User: How does a nanobody grip a helical surface where small hydrophobic side chains lie among acidic ones? The target is the nucleotide exchange factor GrpE from Omegavirus.

Target sequence: MSLSRPSTPRKEPERQQVDTRPPGADDLDPVTVEKRIQELVEALDAALLEWRALFRAHKEADRNFDQAYALAKINVDKDVPYNDRGQYATLETMDEREAKDIALEAFKYAEERLDAIKKALSAWQSLSNSIRAAYLNAR

Starting nanobody: QVQLVESGGGLVQAEGSLRLSCLVSGDISIILSMGWYRQAPGKQREFVARINILDRIKYADSVRGRFTISKDNSKKTLYLQMGSLQPEDTAVYYCRLLSSGFYWGQGTQVTVSS

Advisor: It has to cover nonpolar surface without stranding charges away from water. The structures here, and every verdict on whether binding rises, falls or holds, are computed rather than measured. Numbering is sequential along each chain, not by an antibody scheme.

User: Does D55E weaken the binder's hold?

Advisor: No, the predicted hold is about the same. Neither acid at this CDR2 position makes a lasting contact, though the pose moves. The starting sequence remains the working design.

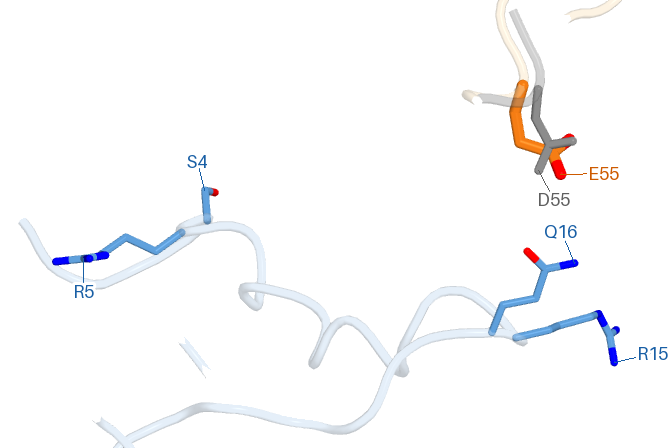
D55E near target S4, R5 and R15, with the old side chain gray, the new one orange and target residues blue. These views use one predicted model apiece and draw its polar contacts as dashes; the text follows the consensus of the predictions, so the two can differ.

User: Does I53M with S100D improve binding?

Advisor: No, the pair is predicted to be roughly neutral and is not kept. In a shifted pose, CDR2 residue 53 trades target L3 for target L54 and A106, while CDR3 residue 100 nearly loses target E60. Contacts gained elsewhere bring no net benefit.

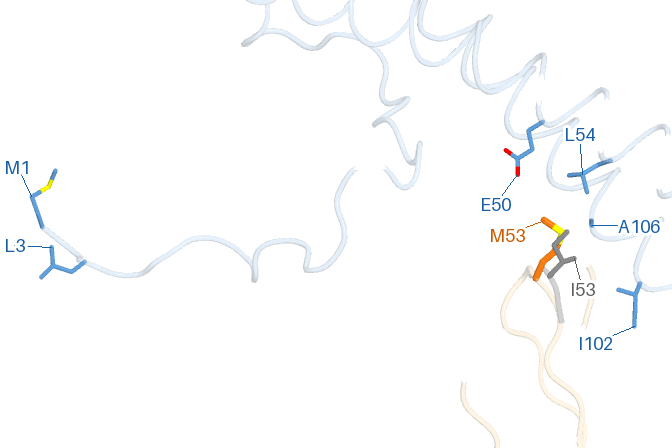
I53M with target L3, L54, I102 and A106.

User: Is D55Q with R96W a gain or a loss?

Advisor: A large predicted loss. R96 in CDR3 forms salt bridges with target D95 and E98, and the variant cannot be placed reliably. Losing that positive charge is the likelier cause, since binder D55 has no steady partner.

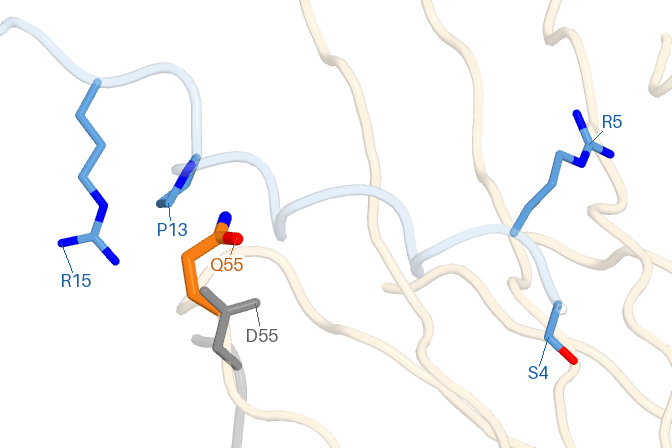
D55Q near target S4, R5, P13 and R15.

User: With I28T and I30V, is binding predicted to drop?

Advisor: No, it is predicted to rise, and this becomes the working design. In CDR1, residue 28 has no stable contact either way, while residue 30 moves from target L54 and A57 to A53 and A57. Valine may sit more snugly against two alanines, but neither edit is tested alone.

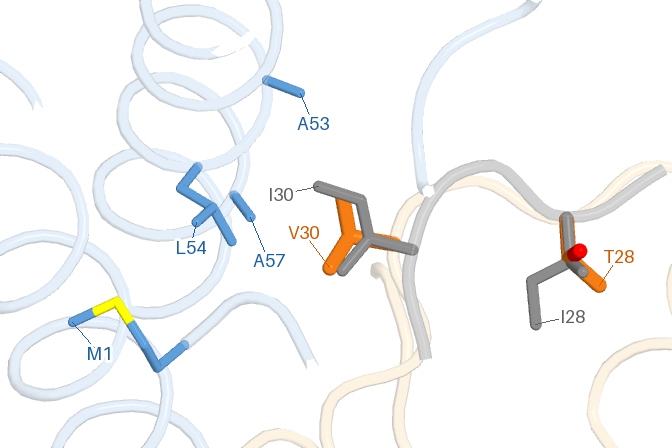
I30V and I28T with target A53, L54 and A57.

User: How does V30I with D55G alter the interaction?

Advisor: The modelled interaction is diminished. The pose changes, and binder I30 meets target A53 and L54 instead of A53 and A57. Binder residue 55 loses only a faint contact with target L3, so the extra bulk at 30 may be responsible.

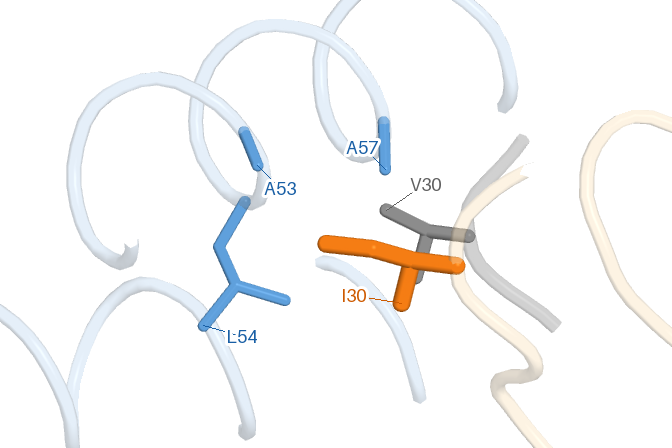
V30I with target A53, L54 and A57.

User: Is binding enhanced by V30W with R56Y?

Advisor: No, predicted binding falls sharply, and no dependable pose emerges. Tryptophan may be too large where valine meets target A53 and A57, and tyrosine cannot replace the salt bridge from CDR2's R56 to target E105.

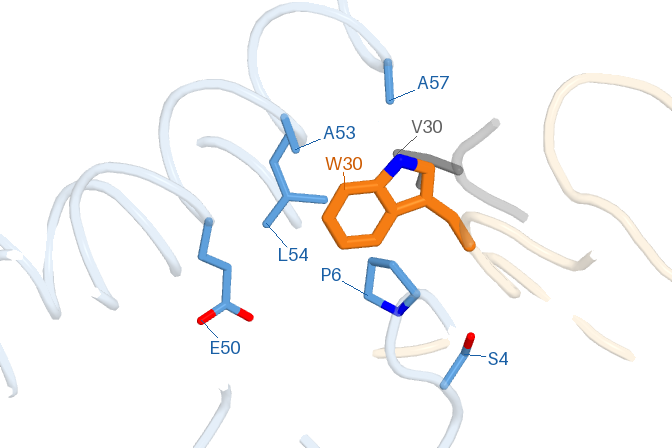
V30W with target E50, A53, L54 and A57.

User: Does N52G with I53M loosen the hold?

Advisor: Yes, the computed hold is far weaker. In CDR2, N52 rests against target I102, while I53 grazes target L54, I102 and A106. The variant's placement is uncertain, but methionine appeared earlier in a neutral pair, which casts suspicion on glycine's missing side chain and greater flexibility.

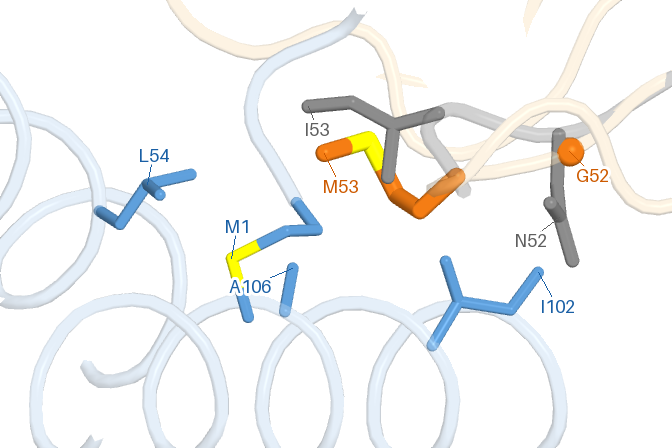
I53M and N52G, laid onto the earlier design's pose, with target L54, I102 and A106.

User: Does D55S with R96Y improve binding?

Advisor: No, it makes predicted binding much worse, with no trustworthy pose. Binder D55 only brushes target L3, whereas binder R96 lies against target D95 and pairs with its charge. This again suggests that an aromatic ring cannot stand in for that arginine.

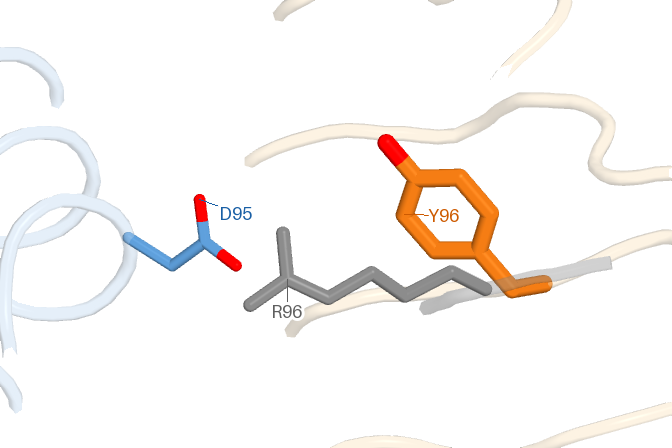
R96Y with target D95.

User: Is G101Q with F102Y a gain or a loss?

Advisor: Seemingly neither; the prediction is a wash, so the working design stays. In CDR3, residue 101 finds no steady partner. As the pose adjusts, residue 102 goes from skimming target E96 to contacting D95 and hydrogen bonding with E98. That bond may only repay the cost of displacing water.

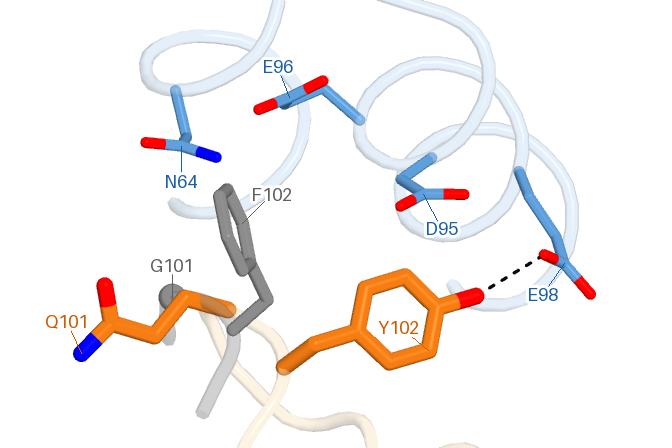
F102Y and G101Q with target N64, D95, E96 and E98.

User: Assume R96H and S100L are introduced. Is binding predicted to drop?

Advisor: Yes, it is predicted to drop, and the pose is unresolved. Histidine is shorter and mostly neutral, so probably cannot keep the salt bridge to target D95. Leucine might also disturb the hydrogen bond from binder S100's backbone to target N64.

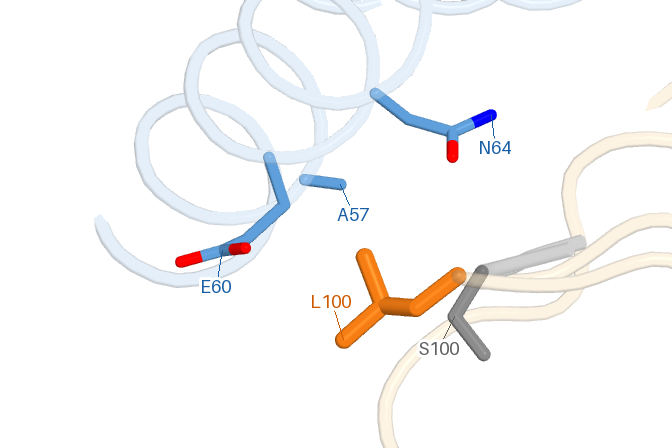
S100L with target A57, E60 and N64.

User: How does I53F with L54M alter the interaction?

Advisor: It weakens the computed interaction and leaves no reliable pose. Binder I53 touches the target only lightly, but binder L54 nestles against target E105, A106 and Y109. Either a bulky ring next door or a flexible methionine could upset that fit.

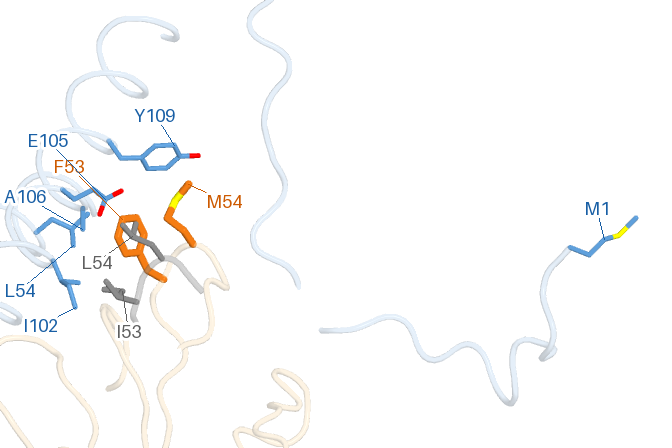
I53F and L54M with target I102, E105, A106 and Y109.

User: Is binding enhanced by S100N?

Advisor: No, predicted binding is essentially unaltered, and serine stays. The hydrogen bond to target N64 survives a shift in pose, plausibly because it uses the binder's backbone.

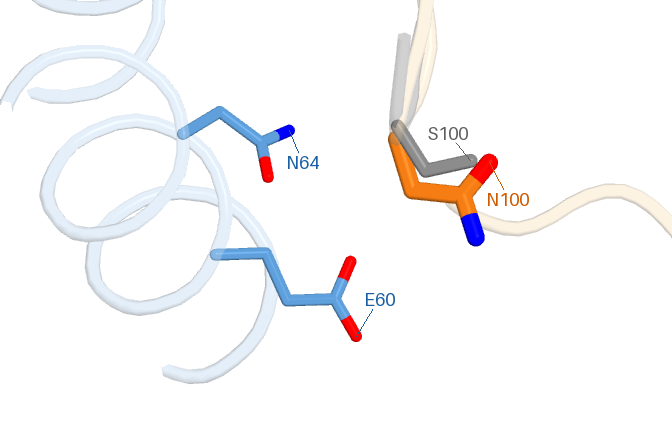
S100N with target E60 and N64.

User: Does R50Q with L54V reduce the hold?

Advisor: Yes, the expected hold is reduced, with no convincing pose. Glutamine removes the charge that CDR2's R50 pairs with target E98, and valine shortens the side chain reaching target E105, A106 and Y109. Either could account for the loss.

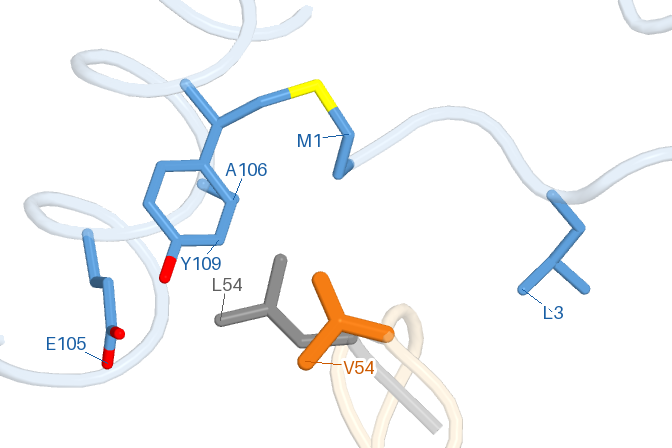
L54V, laid onto the earlier design's pose, with target E105, A106 and Y109.

User: Does L98S improve binding?

Advisor: Yes, predicted binding improves greatly, and the edit joins the working design. Leucine in CDR3 leans on target A99, while serine hardly reaches it and the pose shifts. Reduced contact does not itself explain the gain. Perhaps a small polar residue lets the loop settle better beside the target's acids.

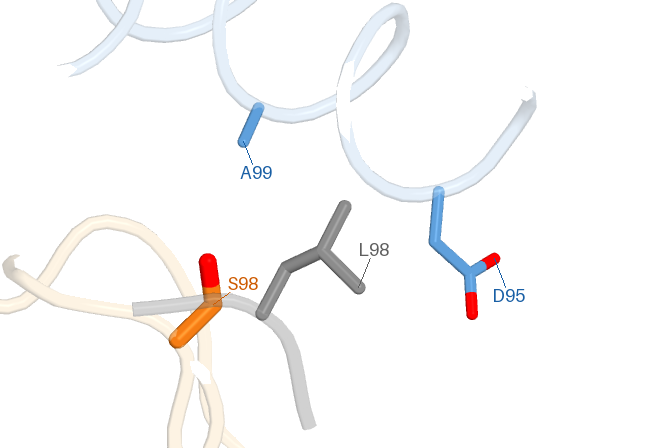
L98S with target D95 and A99.

User: Is V30S a gain or a loss?

Advisor: A large computed loss, with no well-defined pose. Valine covers target A53 and A57, and the smaller, polar serine probably makes a poor partner for their methyl groups. Here position 30 is tested alone.

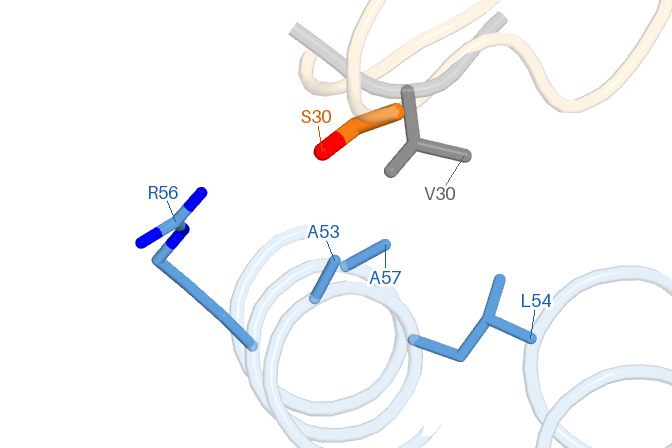
V30S with target A53, L54 and A57.

User: With V30I and I53F, is binding predicted to drop?

Advisor: Yes, it is predicted to drop steeply. Binder residue 30 leaves the two alanines for target L54, and binder F53 lands on target A106 and Y109. The altered pose adds CDR3 contacts, but binder L32 loses target A99 and binder L54 loses target A106. The ring may be displacing its neighbor, though V30I could share the blame.

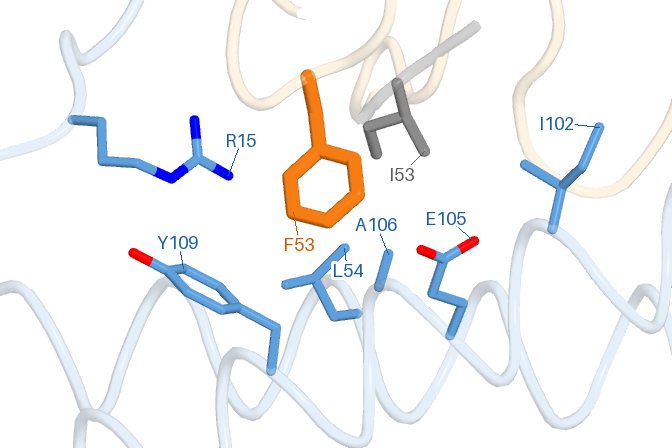
I53F with target L54, I102, A106 and Y109.

User: How does L54M with F102H alter the interaction?

Advisor: The predicted interaction is diminished. Methionine keeps leucine's three partners, and binder I53 gains target A106 as the pose moves. Binder F102 lies against target D95 and E96 in the working design, whereas histidine merely grazes D95. That lost packing may matter, but methionine is not cleared.

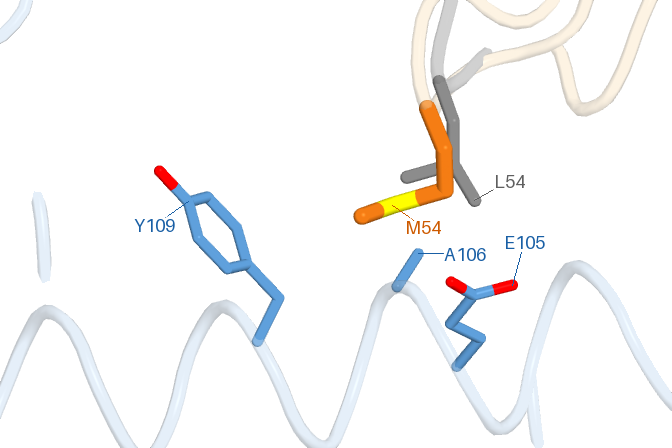
L54M with target E105, A106 and Y109.

User: Is binding enhanced by N52T with D55G?

Advisor: Yes, modelled binding is enhanced, and both edits are kept. Threonine preserves the contact with target I102, and binder residue 55 still has no steady partner. In the shifted pose, binder R56 adds packing against target E105. The pair may reshape CDR2 favorably, but their contributions cannot be separated.

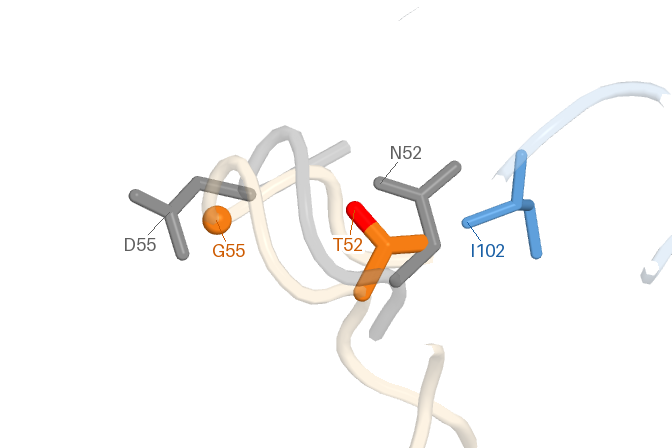
N52T and D55G with target I102.

User: Which design is best overall?

Advisor: The one carrying I28T, I30V, N52T, D55G and L98S. It is predicted to bind far better than the start, with a confidently modelled interface.

Final sequence: QVQLVESGGGLVQAEGSLRLSCLVSGDTSVILSMGWYRQAPGKQREFVARITILGRIKYADSVRGRFTISKDNSKKTLYLQMGSLQPEDTAVYYCRLSSSGFYWGQGTQVTVSS

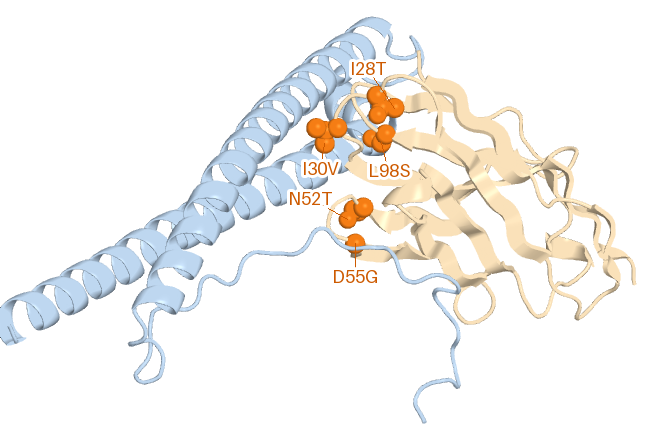
The whole final complex, with the target pale blue, the binder pale orange and side chains that differ from the start as orange spheres.

User: What does this target want from a binder?

Advisor: The predictions favor modest hydrophobic side chains backed by positive charges. Binder V30 covers target A53 and A57, binder L32 covers A99 and A103, binder T52 meets I102, and binder L54 fits against E105, A106 and Y109. The binder's R50, R56 and R96 pair with target E98, E105 and D95 respectively. In CDR3, the favored arrangement is a small serine at 98, a backbone hydrogen bond from 100 to target N64, and phenylalanine at 102 against target D95 and E96.

They argue against serine or anything larger than valine at binder position 30. They also disfavor glycine at 52, phenylalanine at 53, histidine at 102, and replacing the binder's L54 or any of those three arginines. Apart from serine at 30, these warnings rest on paired edits, so the blame on any one residue is an inference.